# Shaping a nanobody against a DUF2922 domain-containing protein

An isoleucine on a helix of the target, a DUF2922 domain-containing protein from Bacillaceae, was where the starting nanobody's binding loops (CDR1, CDR2 and CDR3) converged. Every structure and binding outcome described here was computed, and none was measured.

Target sequence: MENVLELYFLTEEGKTAKLSIDNPKMPVDQEAVRQAMDIIIESKVFLTKSGFYVSKEEAQLVETAKTEYSFM

Starting nanobody: EVQLVESGGGLVQPGRSLTLSCAASGFTVSTAAMGWYRQAPGKQRELVALIFKDLTIYADSVKGRFTISRDNAKNSIYLQMNSLRPEDTALYYCAKLPNPYSSDPESRYEYWGQGTQVTVSS

Co-folded model of the target and the binder:
């Protein structure tokens, strides 16, 4: 089982940008995520083709389960 | 007085590993937003890894190769760098990022270390 926490931001030019966290510590602390996203925006740590991140759009936890069928 | 002191840089061959250390004083790393940045000659400084609470965030170029960690007892953060490539050559900085959600007076300011050089060359 693999988990990805996807963070979505709006950029200066109005485009959506995604930042992914692989295998986040579970359970996800929503308040920590909200604060981390605001810190990222305020510190201007990422510059994209459409500008810096200016606001939070959402965060999604994506869980992937895989079942293997072995054919012997 | 806030200080960040990096160590552990050096000259290594491609494919090898290094561990960078950053000793912090004047604030508590466990409640801070901390990051590693790097700057190659002629390029802009870029974020490599960020740690805040239980969240660790990496630049795409280093995902799967670098790991940021924190040791609260030593008030330090680390960057484990595996499978190093020539393009990882840079001056690596430890930084404390502003955290507007902390009531500590020091939380609003950013602070930088002097940097430690990592050179990956055959």
């Amino acid at each position: 089982m693999e988990n990805v926490l996807e963070l979505y931001f709006l950029t200066e030019e109005g485009k959506t940008a995604k930042l992914s966290i692989d295998n986040p510590k579970m359970p996800v602390d929503q308040e920590a995520v909200r604060q981390a996203m605001d810190i990222i925006i305020e510190s201007k740590v990422f510059l994209t083709k459409s500008g810096f991140y200016v606001s939070k759009e959402e965060a999604q936890l994506v869980e992937t389960a895989k079942t293997e069928y072995s054919f012997m | 007085e806030v200080q960040l002191v990096e160590s552990g840089g050096g000259l290594v061959q491609p494919g090898r590993s290094l561990t960078l250390s950053c000793a912090a004083s004047g604030f508590t790393v466990s409640t801070a937003a901390m990051g590693w940045y790097r700057q190659a000659p002629g390029k802009q400084r870029e974020l490599v890894a960020l740690i805040f609470k239980d969240l660790t965030i990496y630049a795409d170029s280093v995902k799967g190769r670098f790991t940021i960690s924190r040791d609260n007892a030593k008030n330090s953060i680390y960057l484990q760098m595996n499978s190093l490539r020539p393009e990882d050559t840079a001056l690596y900085y430890c930084a404390k990022l502003p955290n507007p959600y902390s009531s500590d007076p020091e939380s609003r300011y950013e602070y930088w270390g002097q940097g430690t050089q990592v050179t990956v060359s055959s």

Residues were numbered sequentially along each chain, not by an antibody scheme. Each mutant was made from the incumbent, the best nanobody so far.

## 1. Leu55 to Trp

Leu55, in CDR2, rested against the target's helical Ala32 and Val33. If tested, the Trp mutant was expected to fall far behind the incumbent. The indole additionally reached target Leu5, Ile21 and Ala36, but binder Lys53 and Leu97 lost packing contacts, suggesting that its bulk displaced other parts of the interface.

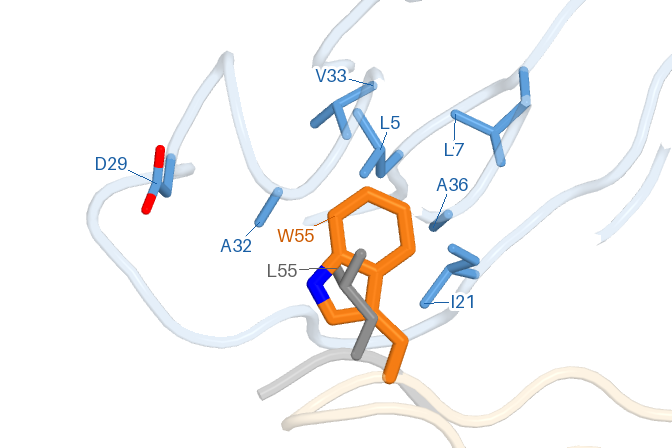
Leu55 to Trp, with the old side chain gray, the new one orange, and target residues including Ala32, Val33 and Ala36 blue. Throughout, dashed lines are the polar contacts of just the one model drawn; the text counts only contacts that most of the models share.

## 2. Leu55 to Val and Tyr101 to His

Leu55 was changed again, alongside Tyr101 of CDR3, which hydrogen-bonded to target Arg34 and Asp38 and lay against Gln35. With both mutations, the binder was predicted to bind more avidly, and it became the incumbent. Val55 added target Ala36 to the leucine's contacts, while His101 kept Gln35 and the Asp38 bond but left Arg34. Binder Ile57 and Pro100 gained target Ile40 and Ile39, respectively. Smaller side chains may have allowed closer seating, although neither mutation could be credited alone.

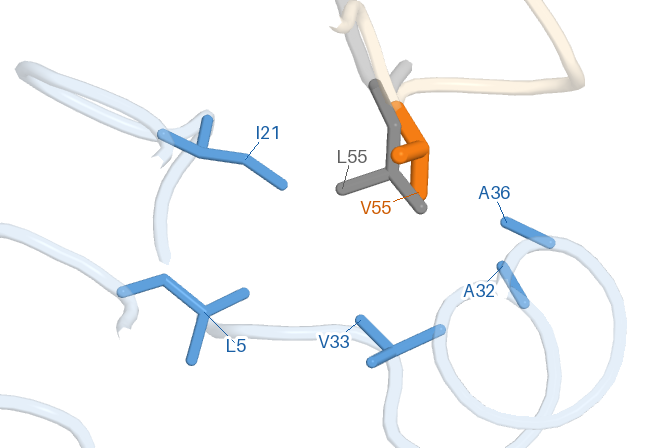
Leu55 to Val, beside target Ala32, Val33 and Ala36.

## 3. Val55 to Asn and Leu97 to Ser

Val55 touched target Ala32, Val33 and Ala36, and Leu97 of CDR3 touched target Ile39. Owing to the two mutations, the modelled complex weakened greatly. No reliable arrangement emerged, so new contacts could not be assigned. Polar side chains were probably poor partners for these nonpolar surfaces.

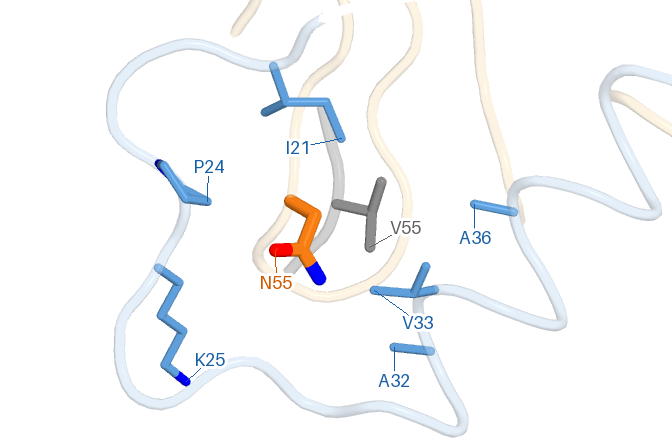
Val55 to Asn, with target Ala32, Val33 and Ala36.

## 4. Pro98 to Leu

Pro98, in CDR3, only grazed target Ile39 and Ser43. The Leu mutant showed a predicted gain in affinity and was carried forward. Leu98 leaned on target Glu42 and made a backbone hydrogen bond to Ser43, which binder Leu97 now also touched, although framework Tyr37 left target Val45. Replacing proline frees a backbone amide and relaxes a constraint, which may have let the loop settle against the helix.

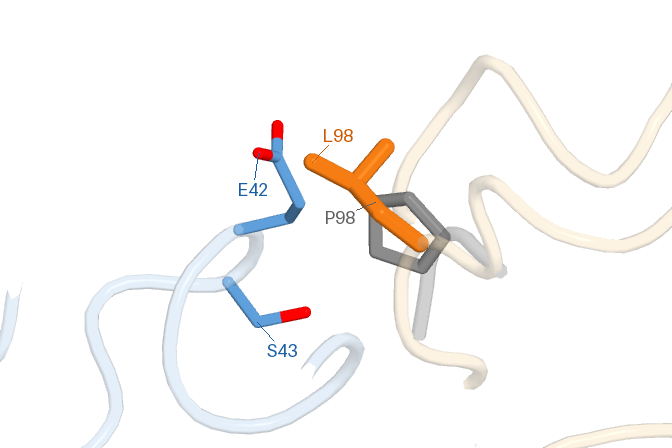
Pro98 to Leu, beside target Glu42 and Ser43.

## 5. Phe52 to Tyr and His101 to Gly

Phe52, in CDR2, covered target Gln35, Ala36 and Ile39, while His101 touched Gln35 and bonded to Asp38. In a test, this mutant was expected to trail the incumbent. Tyr52 and the Gly101 backbone both hydrogen-bonded to target Gln35, but these positions lost Ala36 and Asp38, and binder Leu97 and Leu98 lost their hold on target Ser43. The new bonds apparently did not repay those losses.

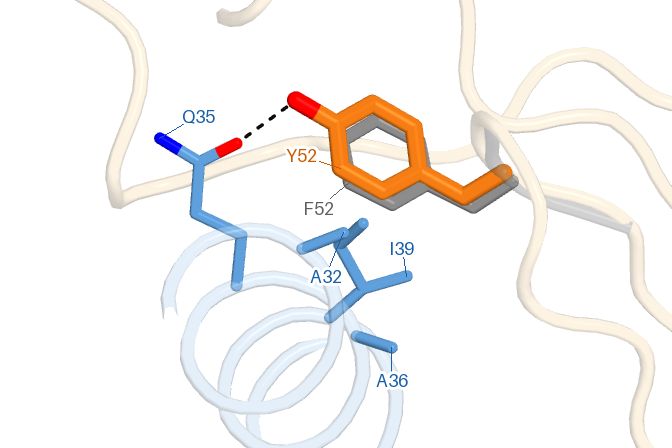
Phe52 to Tyr, with target Gln35, Ala36 and Ile39.

## 6. Asp54 to Lys and Glu110 to Asp

Asp54, in CDR2, formed a salt bridge with target Lys25, whereas Glu110 of CDR3 merely brushed target Ser43. With these mutations, the binder was predicted to bind far less avidly. Lys54 stayed against Lys25 without the bridge, and Asp110 found no stable partner. Placing like charges together was the likelier cause, though it was not isolated.

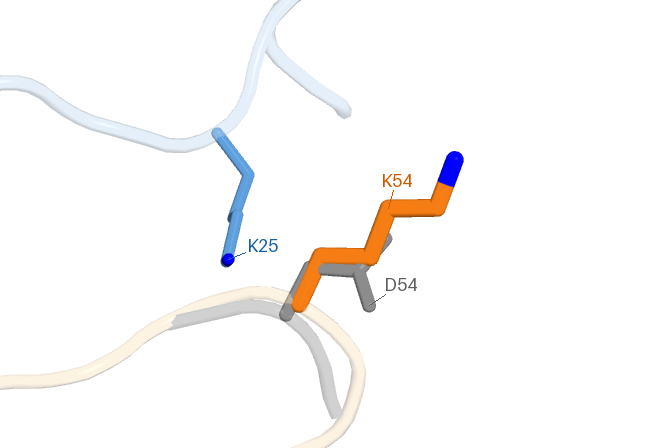
Asp54 to Lys, beside target Lys25.

## 7. Ser103 to Asp

Ser103, in CDR3, had no lasting contact with the target. After the mutation, the modelled complex held about as well as before, and the incumbent was retained. Asp103 also lacked a partner, so its charge probably lay too far away to matter.

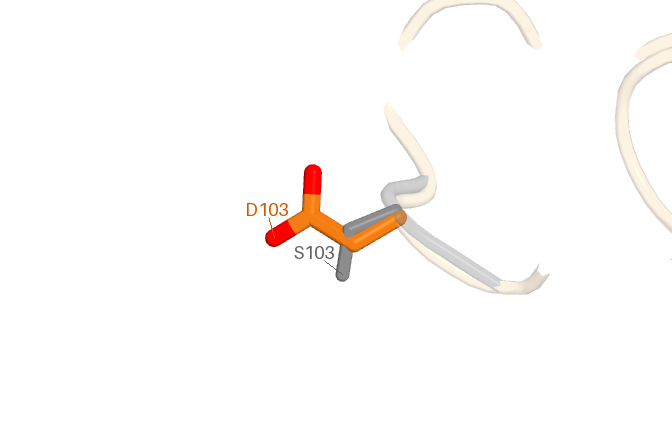
Ser103 to Asp, with no target residue near enough to be drawn.

## 8. Glu110 to Gln

Glu110 lay at the margin of the interface, scarcely meeting target Ser43. The Gln mutant showed essentially no change in computed affinity and was not adopted. It made the same glancing contact, suggesting that the negative charge contributed little.

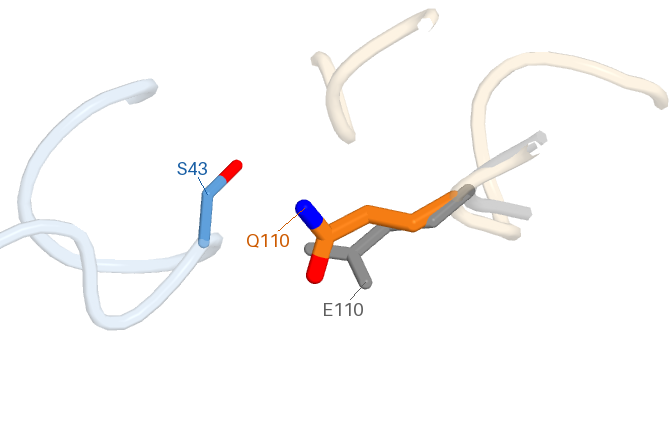
Glu110 to Gln, near target Ser43.

## 9. Lys53 to Leu

Lys53, in CDR2, lay against target Ala32. If tested, the Leu mutant was expected to come out behind the incumbent. Leu53 still touched Ala32, and the contacts did not explain the decline.

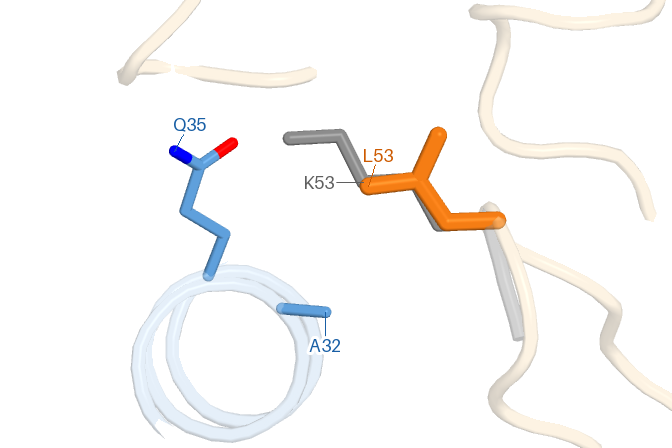
Lys53 to Leu, with target Ala32 and Gln35.

## 10. Val55 to Trp and His101 to Leu

Val55 sat on target Ala32, Val33 and Ala36, and His101 hydrogen-bonded to target Asp38. With both replaced, the binder was predicted to bind much less avidly. It could not be placed on the target with confidence. Crowding by tryptophan would agree with the first mutant, but leucine's inability to replace the histidine's bond may also have mattered.

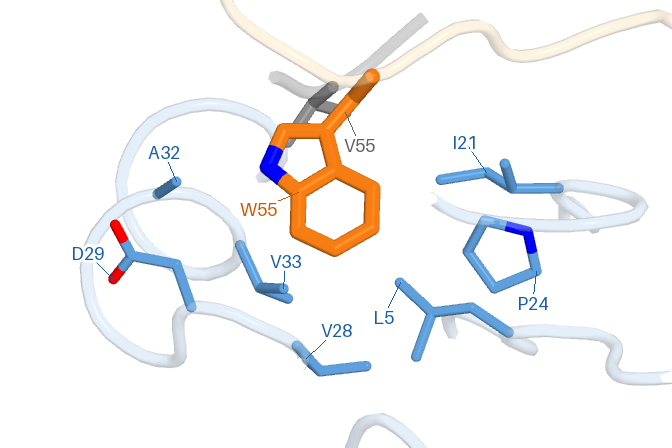
Val55 to Trp, with target Ile21, Ala32 and Val33.

## 11. Asn99 to Ile

Asn99, in CDR3, rested on target Ile39. Owing to the mutation, the modelled complex weakened. Ile99 kept that contact, but binder Leu97 and Leu98 lost their interactions with target Ser43, and His101 left target Gln35. The branched side chain may have distorted the loop.

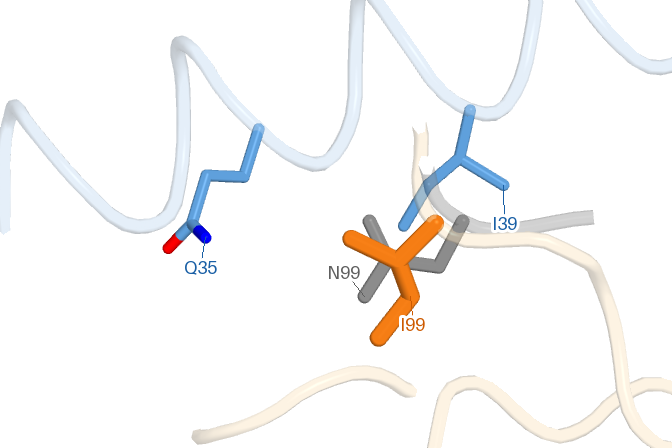
Asn99 to Ile, beside target Gln35 and Ile39.

## 12. Asp54 to Tyr

Asp54 paired with Lys25 in a target loop. The Tyr mutant showed a loss in predicted affinity. Its ring still met Lys25 but could not form a salt bridge, which implied that the charge mattered more than simple contact.

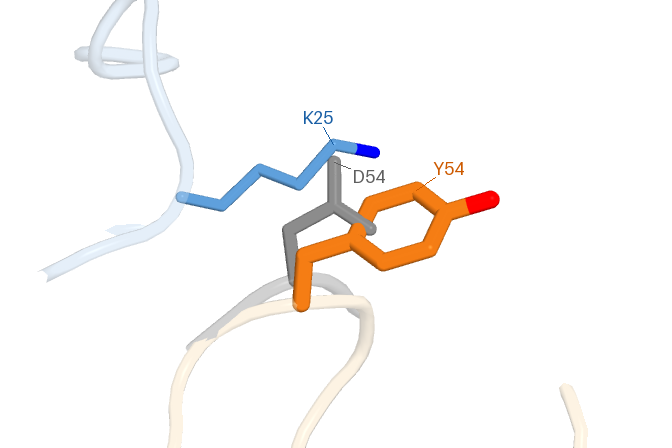
Asp54 to Tyr, beside target Lys25.

## 13. Val55 to Ile

Val55 occupied the patch formed by target Ala32, Val33 and Ala36. In a test, the Ile mutant was expected to finish about level with the incumbent, which was kept. Ile55 touched the same residues, so the patch seemed to accept an extra carbon without rewarding it.

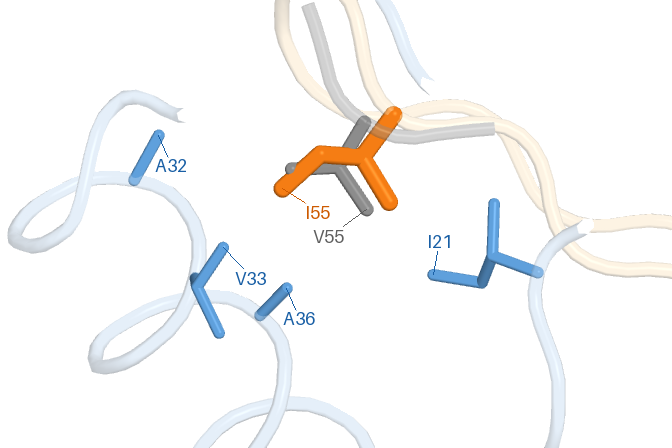
Val55 to Ile, with target Ala32, Val33 and Ala36.

## 14. Asp54 to Tyr and His101 to Arg

Asp54 bridged to target Lys25, while His101 engaged target Gln35 and Asp38. With this pair, the binder was predicted to bind far less avidly. Tyr54 again lacked the bridge. Arg101 formed salt bridges with target Glu31 and Asp38 but approached the target's positive Arg34 and Lys56, and binder Leu97 and Leu98 let go of target Ser43. Because Tyr54 alone had cost less, arginine probably added to the damage, perhaps through repulsion or a shifted loop.

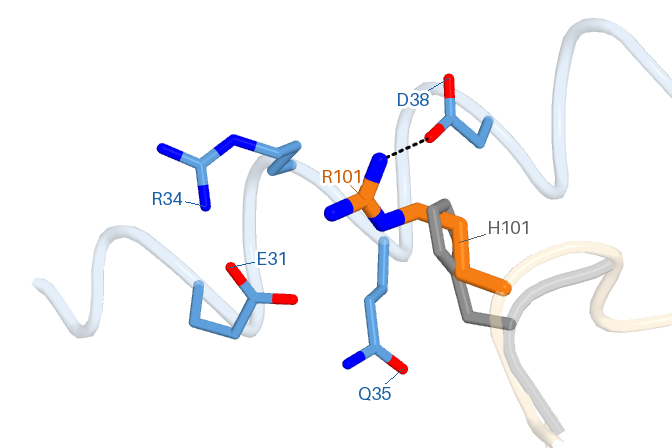
His101 to Arg, among target Glu31, Arg34, Gln35 and Asp38.

## 15. Asn99 to Val

Asn99, against target Ile39, was exchanged for a nonpolar residue of similar size. The modelled complex weakened as a result. Val99 retained the contact, but binder Ala33, Phe52 and Leu97 lost target Ile39, Ala36 and Ser43, respectively. As with isoleucine, the cost seemed to fall elsewhere in the interface.

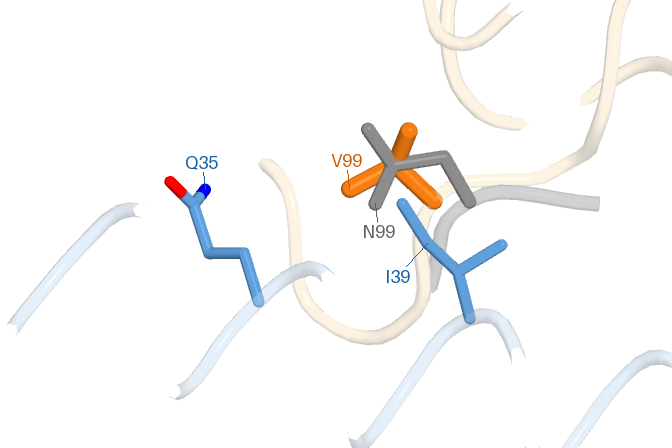
Asn99 to Val, beside target Gln35 and Ile39.

## 16. Asn99 to Trp

Asn99, whose partner was target Ile39, gave way to an aromatic residue. This mutant showed a large loss in computed affinity. Trp99 covered target Gln35 as well as Ile39, while binder His101 lost both Gln35 and Asp38. The indole had probably pushed the histidine off the helix.

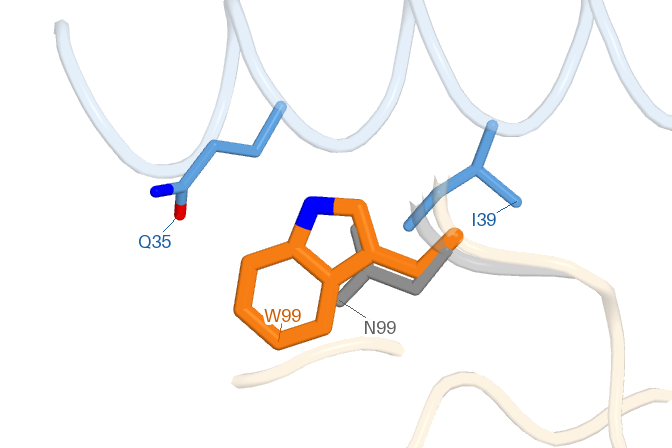
Asn99 to Trp, with target Gln35 and Ile39.

## 17. Ala33 to Trp

Ala33, in CDR1, set its methyl group against target Ile39. If tested, the Trp mutant was expected to fall far short of the incumbent. No dependable model of the complex was obtained, plausibly because the space could not admit an indole.

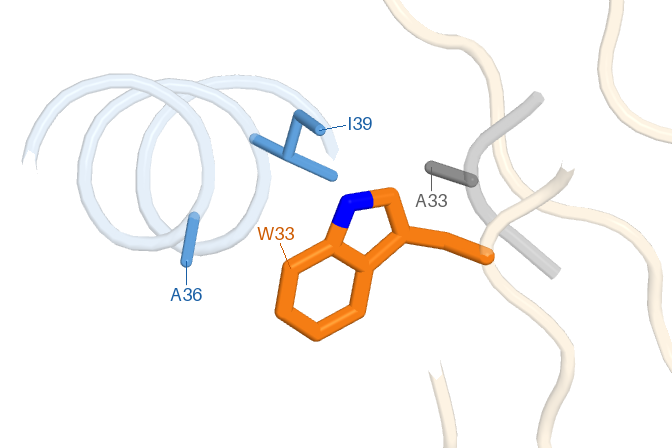
Ala33 to Trp, with target Ala36 and Ile39.

## The final design and the target's preferences

The best design was the fourth mutant, which carried Leu55 to Val, Pro98 to Leu and Tyr101 to His. It was predicted to bind better than the starting nanobody, and its interface was modelled with moderate confidence.

Final nanobody: EVQLVESGGGLVQPGRSLTLSCAASGFTVSTAAMGWYRQAPGKQRELVALIFKDVTIYADSVKGRFTISRDNAKNSIYLQMNSLRPEDTALYYCAKLLNPHSSDPESRYEYWGQGTQVTVSS

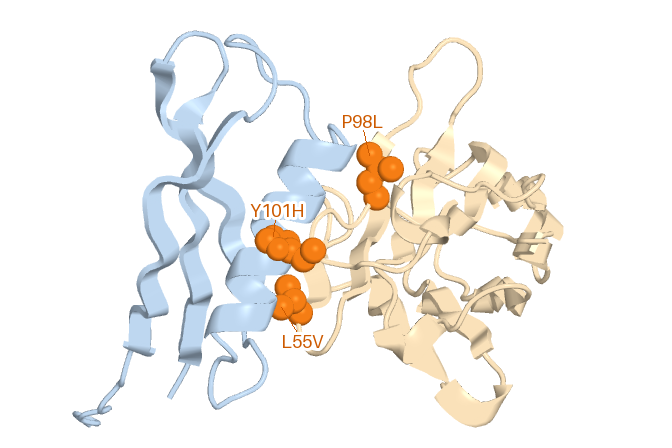
The final complex, with the target pale blue, the binder pale orange, and side chains that differ from the start as orange spheres.

The predictions favored a close, largely nonpolar fit along the target's helix. Binder Ala33, Phe52, Leu97, Asn99 and Pro100 surrounded target Ile39, while Val or Ile at binder position 55 suited target Ala32, Val33 and Ala36. Leucine was preferred to proline at binder position 98, where it reached target Glu42 and Ser43. Binder Leu47, Ile57 and Lys63 extended the interface onto the target's loop and strand residues, but were never varied.

Among the binder's polar positions, the predictions favored an acidic residue at 54 facing target Lys25, His at 101 facing target Asp38 (although His was never introduced alone), and retention of Lys53 and Asn99. Positions 103 and 110 tolerated the single mutations tried. The predictions disfavored tryptophan at 33, 55 or 99, branched nonpolar residues at 99, polar residues at 55 and 97 together, and probably arginine at 101. New contacts generally brought no predicted benefit when they came at the expense of the existing fit along the helix.